Researcher: The target is a bacterial ATP-binding protein with this sequence: MKELTIDATIENIGKVTAFVDEQLEQLNCPLKAQMQIDIAIDELFGNIAHYAYNPETGPATVRVDVLQEPLSVVVTFIDNGIAYDPLAREDPNVALTAQEREIGGLGIYIVKKSMDEISYEYKDGQNILRIKKELLD

The starting minibinder is: SHEEMLIAYDFDQAERLLRFLDKFGVNTPEVKRAKAIYRRYRKNGASADDLEELLEDILKVIL

The two are predicted to dock like this:
Amino acid sequence: MKELTIDATIENIGKVTAFVDEQLEQLNCPLKAQMQIDIAIDELFGNIAHYAYNPETGPATVRVDVLQEPLSVVVTFIDNGIAYDPLAREDPNVALTAQEREIGGLGIYIVKKSMDEISYEYKDGQNILRIKKELLD
Amino acid sequence: SHEEMLIAYDFDQAERLLRFLDKFGVNTPEVKRAKAIYRRYRKNGASADDLEELLEDILKVIL
């Protein structure tokens, strides 16, 4: 388990992906899975940056855990901001015309479809969001 | 308008996804087509049909 605590800003997303990528590369993570995890980080950390402390800025902690049988990575995002469940948004209906579609939700849809598990909990004043990706072929 | 906002949001999302595809060296025919649509958008604007085609190509590769 390794952690990074950093201000939740759009500018810092690259530092978070670099932190996670270093650990995924040590595990020989398949490139597609690493890409999917990086896309998830962009969306989920970006949501914290936009919503958790608005209009202020505050920290988020990103935790990486490795599970065995099967080899998997769990990435946990923790902030102390206002309670916000990004999973409560309905998936976009891409079959609707542009006039009918709601704006937003595509990013979280991609996360939900690409991760093996995703969960949200608000506990002890903290938003806790967890994604899991199996690293098997 | 609602349509214009949807198009702008989804093209911003597409730009970010295309940057990830570049980072990981993914350059399939779908990615090439999506990049061409994105370049057209940057130059001339885009329709909802262009956006749908772009997203279909990107999602097929990512998911």
């Amino acid at each position: 388990m390794k952690e990074l605590t950093i201000d939740a800003t759009i500018e810092n997303i690259g530092k978070v992906t670099a932190f996670v990528d270093e650990q995924l590369e040590q595990l020989n993570c398949p490139l597609k899975a690493q890409m999917q995890i990086d896309i998830a980080i962009d969306e989920l950390f970006g949501n914290i940056a936009h919503y958790a402390y608005n209009p202020e800025t505050g920290p988020a902690t990103v935790r990486v855990d490795v599970l065995q049988e099967p080899l998997s990575v769990v990435v946990t995002f923790i902030d102390n901001g206002i309670a916000y469940d990004p999973l409560a948004r309905e998936d976009p209906n891409v079959a609707l015309t542009a006039q009918e579609r709601e704006i937003g939700g595509l990013g979280i849809y991609i996360v939900k479809k690409s991760m093996d598990e995703i969960s949200y909990e608000y506990k002890d004043g903290q938003n806790i969001l967890r994604i899991k990706k199996e690293l098997l072929d | 308008s609602h349509e214009e906002m949807l198009i702008a949001y989804d093209f911003d999302q597409a730009e970010r996804l295309l940057r990830f595809l570049d980072k990981f060296g993914v350059n399939t025919p779908e990615v090439k087509r999506a990049k061409a649509i994105y370049r057209r958008y940057r130059k001339n604007g885009a329709s909802a049909d262009d956006l749908e085609e772009l997203l279909e190509d990107i999602l097929k590769v990512i998911l």

Modeller: All structures and binding effects here are computed rather than measured, so they may be mistaken.

Researcher: What does M5R+Q13L+F20W, in the binder's first helix, do?

Modeller: Predicted affinity is higher, and this design becomes the parent sequence. Trp20 keeps phenylalanine's contacts with target Asp38, Ile39 and Asp42, reaches Thr17 and hydrogen-bonds to Asp42. Leu13 extends from target Leu106 to Gly107 and Ile110, while Arg5 meets target Ile103 as methionine did. The indole NH and added nonpolar surface plausibly help, but no mutation can be credited alone.

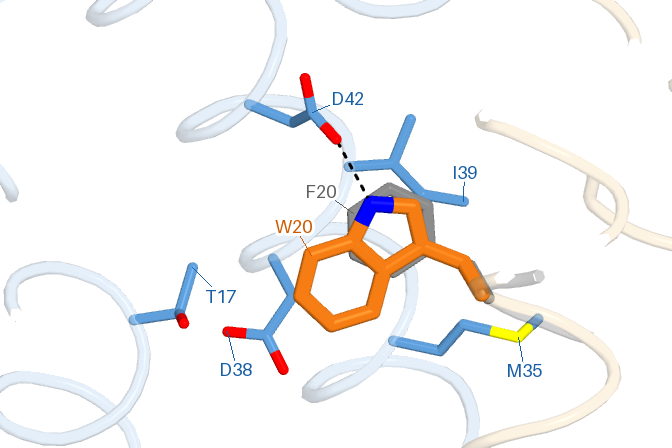
F20W, with the old side chain gray, the new one orange, and target residues including Thr17, Ile39 and Asp42 blue. In every panel, a dashed line is a polar contact in that particular model; the description keeps to bonds found in a majority of the models.

Researcher: And L21K, in the same helix?

Modeller: It is predicted to be severely damaging. Leu21 rests against target Met35, whereas lysine finds no lasting partner. A charged side chain probably suits that nonpolar spot poorly.

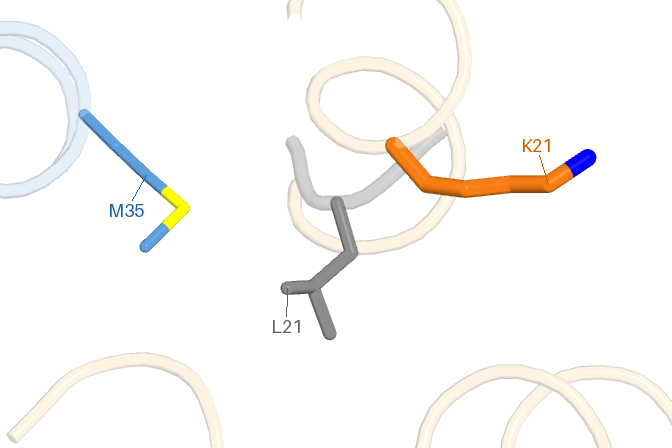
L21K beside target Met35.

Researcher: How does L59D fare in the third helix?

Modeller: It underperforms in silico. Leucine lies against target Tyr109 and Ile110, but aspartate only grazes Ile110, which also loses contact with binder Leu13 and Leu17. The short, charged group seems to disturb a shared hydrophobic cluster.

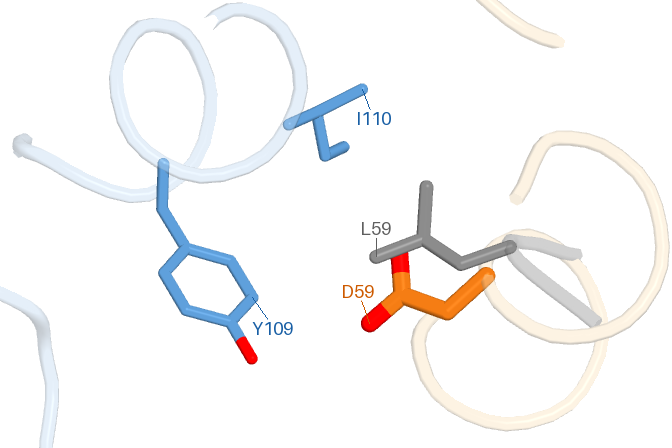
L59D with target Tyr109 and Ile110.

Researcher: What about L59I?

Modeller: This mutation is predicted to be advantageous and joins the parent sequence. Isoleucine stays nonpolar and keeps target Ile110, though it gives up Tyr109. Elsewhere, target Arg101 trades a salt bridge with binder Asp10 for one with binder Asp49. The contacts do not clearly explain the gain.

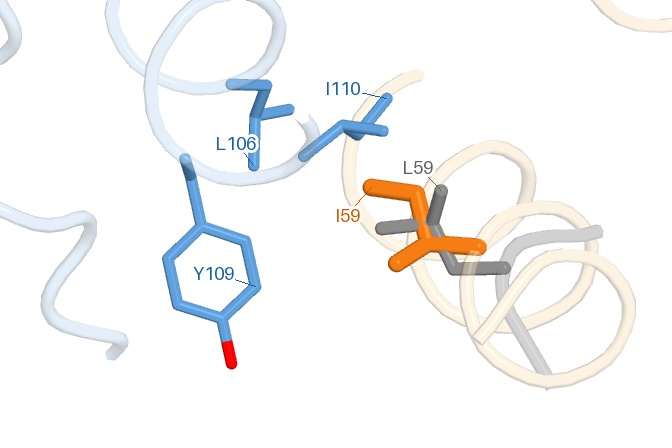
L59I among target Leu106, Tyr109 and Ile110.

Researcher: What happens with L63V, at the binder's C-terminus?

Modeller: It is predicted to be tolerated, with little change, so the parent sequence keeps leucine. Valine still touches target Lys113 but loses Ser114 and the backbone hydrogen bond to Lys32, suggesting that those are dispensable here.

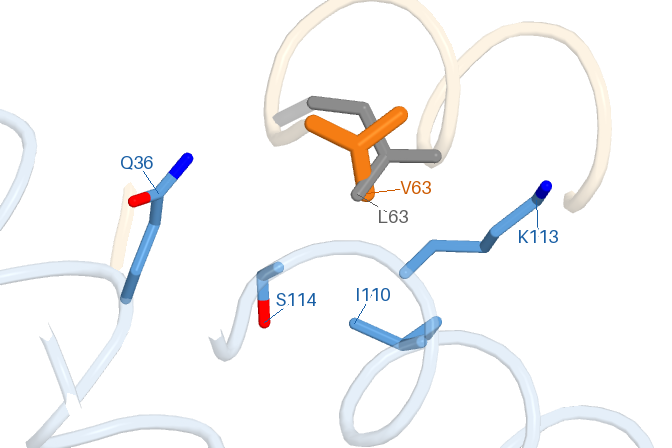
L63V near target Lys113 and Ser114.

Researcher: And Y9E, in the first helix?

Modeller: Predicted affinity is lower. Tyr9 hydrogen-bonds to target Glu43 and covers Ile103 and Gly104 in a target loop. Glutamate retains only Ile103. It lacks both the ring and the hydroxyl donor, and its charge may be unwelcome near Glu43.

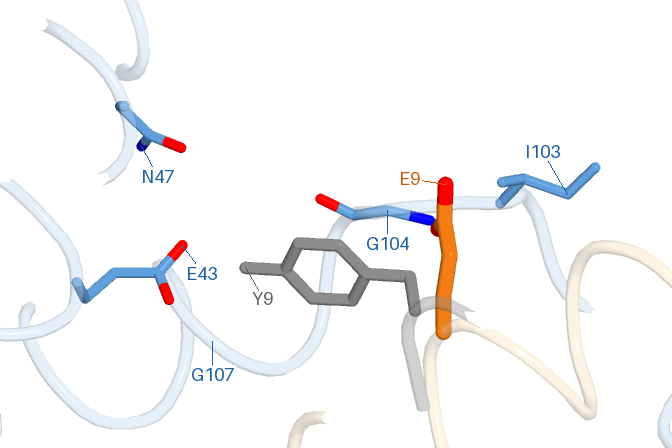
Y9E with target Glu43, Ile103 and Gly104.

Researcher: What does I62R do at the end of the third helix?

Modeller: The design underperforms badly in silico. Ile62 sits against target Ile39 and makes a backbone hydrogen bond to Gln36, whereas arginine merely brushes target Lys32 and Gln36. Neighboring binder Leu63 also lets go of target Lys32 and Lys113. A compact hydrophobic residue appears to seat this end of the helix.

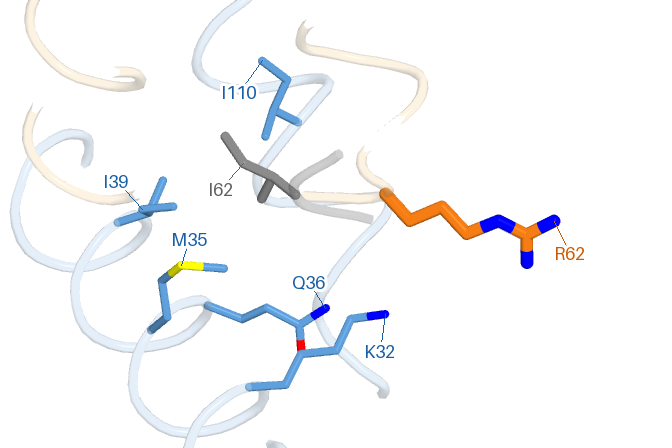
I62R near target Lys32, Gln36 and Ile39.

Researcher: How about R16K+W20N+L55K?

Modeller: Predicted affinity is far lower. Lys16 loses arginine's salt bridges to target Asp42 and Glu43. Asn20 still hydrogen-bonds to Asp42, but tryptophan's broad packing shrinks to target Ile39. Lys55 keeps leucine's contact with target Leu106 while bringing positive charge close to target Arg101. Any of these could contribute.

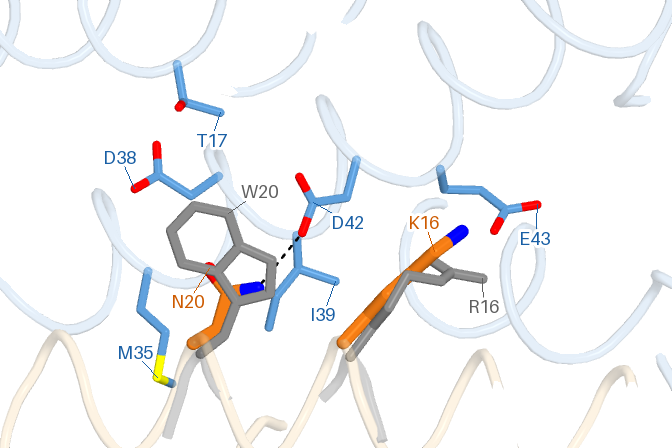
W20N and R16K facing target Ile39, Asp42 and Glu43.

Researcher: And H2R+L6I+L13F, along the first helix?

Modeller: The combination is predicted to be strongly damaging. His2 nestles against target Gln99 and Ile103 and hydrogen-bonds to the Arg101 backbone; arginine loses that bond and hardly reaches the others. Ile6 drops leucine's contact with target Arg101, although Phe13 adds target Ile110. A poorer fit around Arg101 may be responsible, but the mutations are not separated.

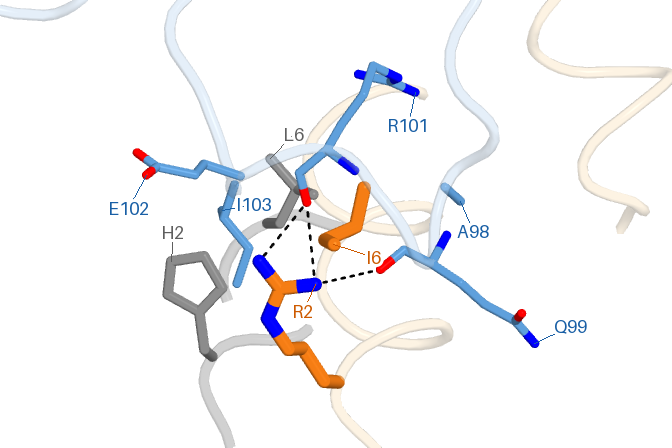
L6I and H2R with target Ala98, Gln99, Arg101 and Ile103.

Researcher: What comes of E3D?

Modeller: It underperforms in silico. Glu3 leans on target Ala98, while aspartate has no stable contact, and binder His2 loses target Gln99. Since the charge is unchanged, side-chain length probably matters.

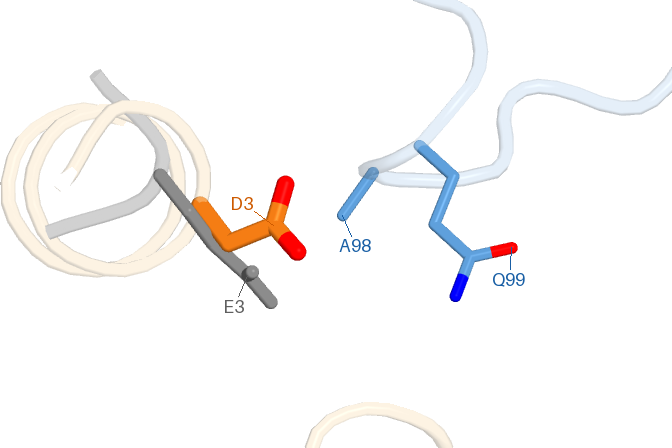
E3D beside target Ala98 and Gln99.

Researcher: And nearby R5F?

Modeller: That lowers predicted affinity. Arg5 only skims target Ile103, and phenylalanine makes no persistent contact. The cost may be indirect, since binder Glu3, Tyr9 and Asp49 lose their respective links to target Ala98, Glu43 and Arg101.

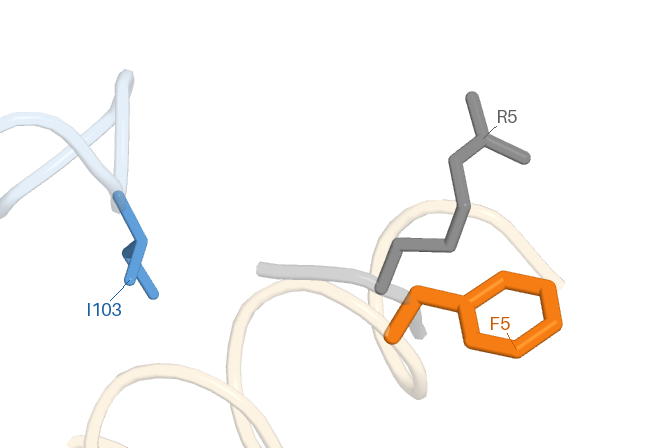
R5F near target Ile103.

Researcher: What about E3I+R5F+E52I?

Modeller: Together they are predicted to be damaging. Position 3 shifts from target Ala98 to Gln99, and Phe5 now meets target Ile103. In the third helix, Ile52 replaces glutamate's salt bridge to target Arg101 with packing against Val94, Arg101 and Leu106. R5F is already unfavorable alone, so the lost bridge cannot be singled out.

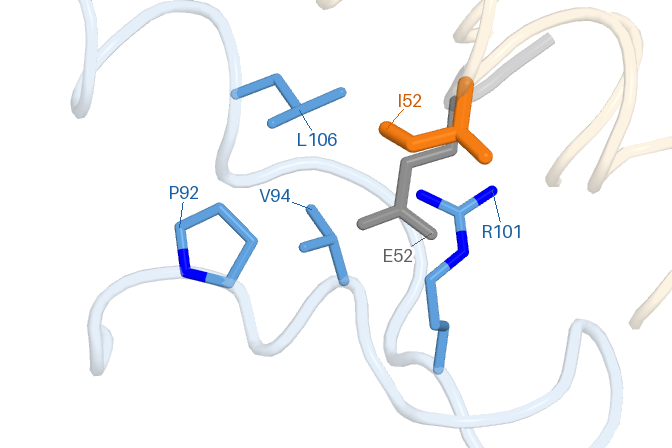
E52I with target Val94, Arg101 and Leu106.

Researcher: How does F24Y fare, late in the first helix?

Modeller: Predicted affinity is about the same, and Phe24 stays. Either ring lies against target Leu31, Gln34 and Met35, and tyrosine adds hydrogen bonds to target Gln34 and Asp38. These may only repay the cost of taking its hydroxyl out of water.

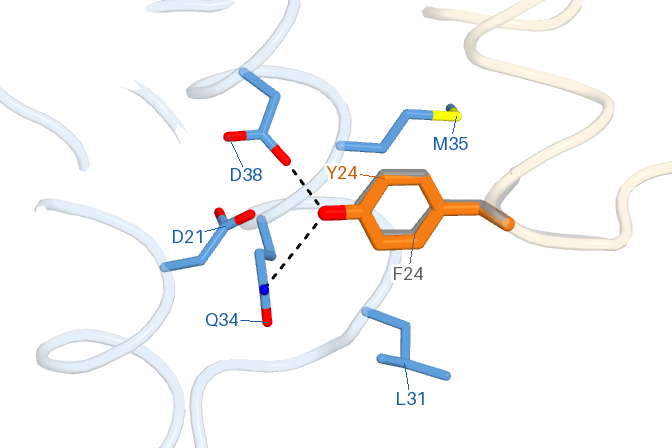
F24Y among target Leu31, Gln34, Met35 and Asp38.

Researcher: And L21F?

Modeller: In silico, it underperforms the parent sequence. Phenylalanine touches target Met35 just as leucine does, but binder Leu17 loses target Ile110, and binder Tyr9 loses its bond to target Glu43. The larger ring may nudge the helix out of position.

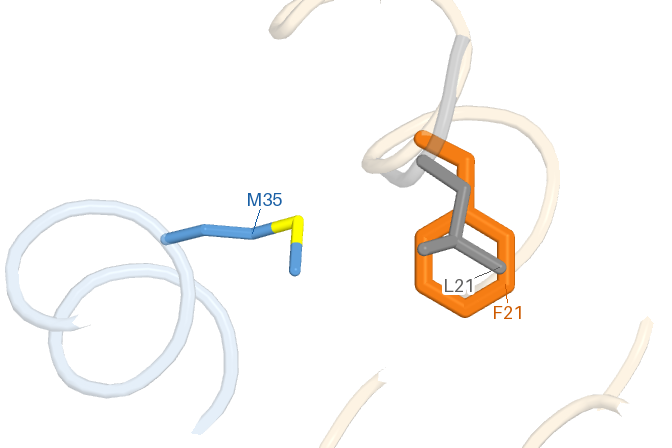
L21F beside target Met35.

Researcher: What does R5M+L13Q+W20F do?

Modeller: Predicted affinity is much lower. This restores the starting residues at those positions while retaining Ile59. Phe20 loses target Thr17 and the hydrogen bond to Asp42, and Gln13 only grazes target Leu106 and Gly107, where leucine packs. Met5 sits more fully on target Ile103. The result supports the Arg5, Leu13 and Trp20 set, again without isolating a member.

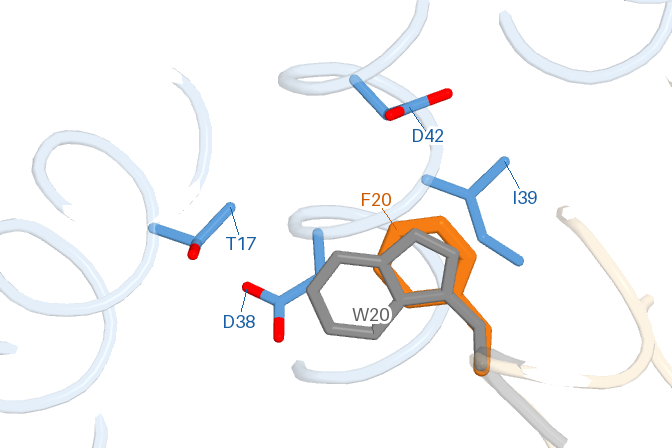
W20F with target Thr17, Asp38, Ile39 and Asp42.

Researcher: How about Y9W+D10N+E52W?

Modeller: This design underperforms in silico. Trp9 keeps none of tyrosine's contacts with target Glu43, Ile103 and Gly104. Asn10 remains peripheral, like the aspartate it replaces, and Trp52 lies against target Arg101 without the salt bridge. Binder His2 also loses its hold on that loop, which may accommodate the added bulk poorly.

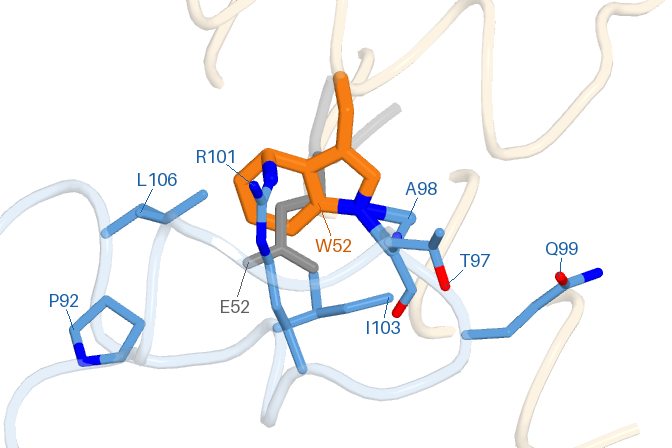
E52W near target Ala98, Arg101 and Leu106.

Researcher: And R5I+I59T+L63F?

Modeller: The set is predicted to be damaging. Ile5 settles on target Ile103, and Phe63 adds target Tyr109 and Ile110 to leucine's contacts. Thr59 still meets target Ile110, but binder Leu17 no longer does. A polar threonine or a crowding ring could unsettle that cluster, though the cause is unresolved.

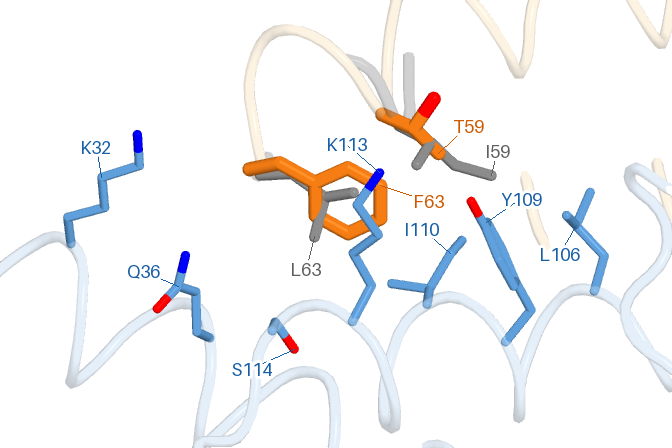
L63F and I59T with target Tyr109, Ile110, Lys113 and Ser114.

Researcher: What happens with L63A?

Modeller: Predicted affinity is lower. Alanine keeps target Lys113 and loses Ser114, and its backbone hydrogen bond moves from target Lys32 to Gln36. Valine also loses Ser114 yet is tolerated, so alanine may simply offer too little nonpolar surface.

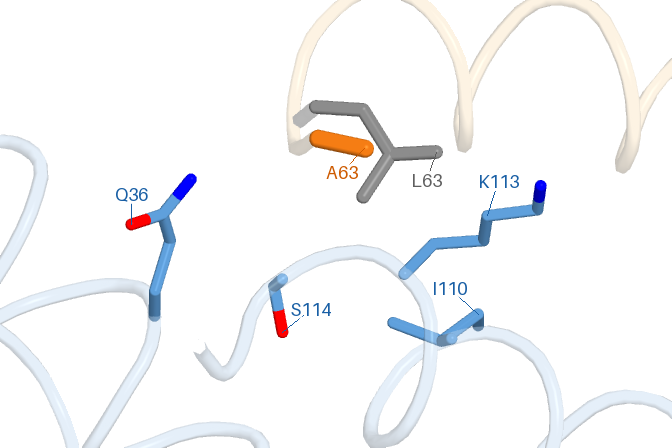
L63A near target Gln36, Lys113 and Ser114.

Researcher: And L6F, in the first helix?

Modeller: It underperforms in silico. Phenylalanine keeps leucine's contacts with target Ala98, Arg101 and Ile103 and adds Glu102. However, binder Glu3 loses Ala98, and Arg101 swaps binder Asp49 for Asp10. Leucine's shape may fit this loop better.

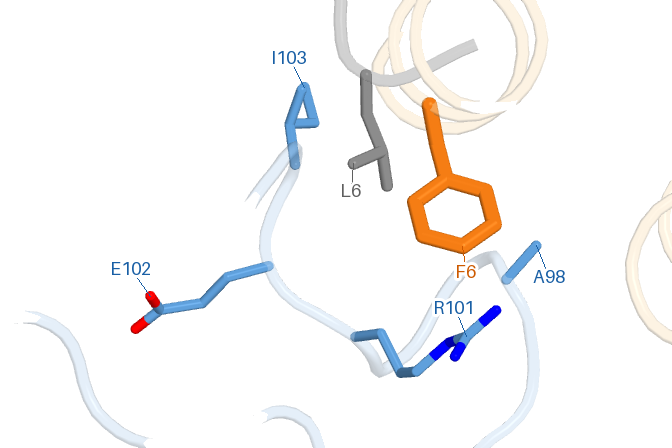
L6F with target Ala98, Arg101, Glu102 and Ile103.

Researcher: Which design is best overall?

Modeller: M5R+Q13L+F20W+L59I, which far outperforms the start in silico and has a confidently predicted interface. Its sequence is: SHEERLIAYDFDLAERLLRWLDKFGVNTPEVKRAKAIYRRYRKNGASADDLEELLEDIIKVIL

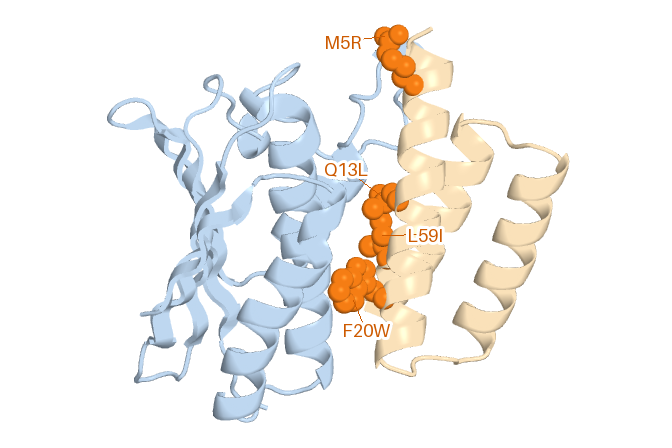
The whole final complex, with the target pale blue, the binder pale orange and the side chains changed by M5R+Q13L+F20W+L59I as orange spheres.

Researcher: What does this target want from a binder?

Modeller: The predictions favor a closely fitted hydrophobic face on the binder's first and third helices. Binder Leu13, Leu17, Leu55, Ile59 and Ile62 cover target Ile39, Leu106 and Ile110, while binder Leu21 and either phenylalanine or tyrosine at 24 cover target Met35. Leucine or valine serves at binder position 63.

For the acidic patch at target Asp42 and Glu43, they favor hydrogen-bond donors: binder Tyr9, Arg16 and Trp20, though the evidence for the latter two comes from combined mutations. The target stretch from Ala98 to Ile103 suits binder His2, Glu3 and Leu6, with acidic binder residues at 49 and 52 pairing with target Arg101.

They disfavor the charged replacements tried at binder positions 9, 21, 59 and 62, shortening to aspartate at 3 or alanine at 63, and phenylalanine at 5, 6 or 21. Extra contacts alone do not reliably raise predicted affinity, so choose side chains that fit their site and leave neighboring interactions in place.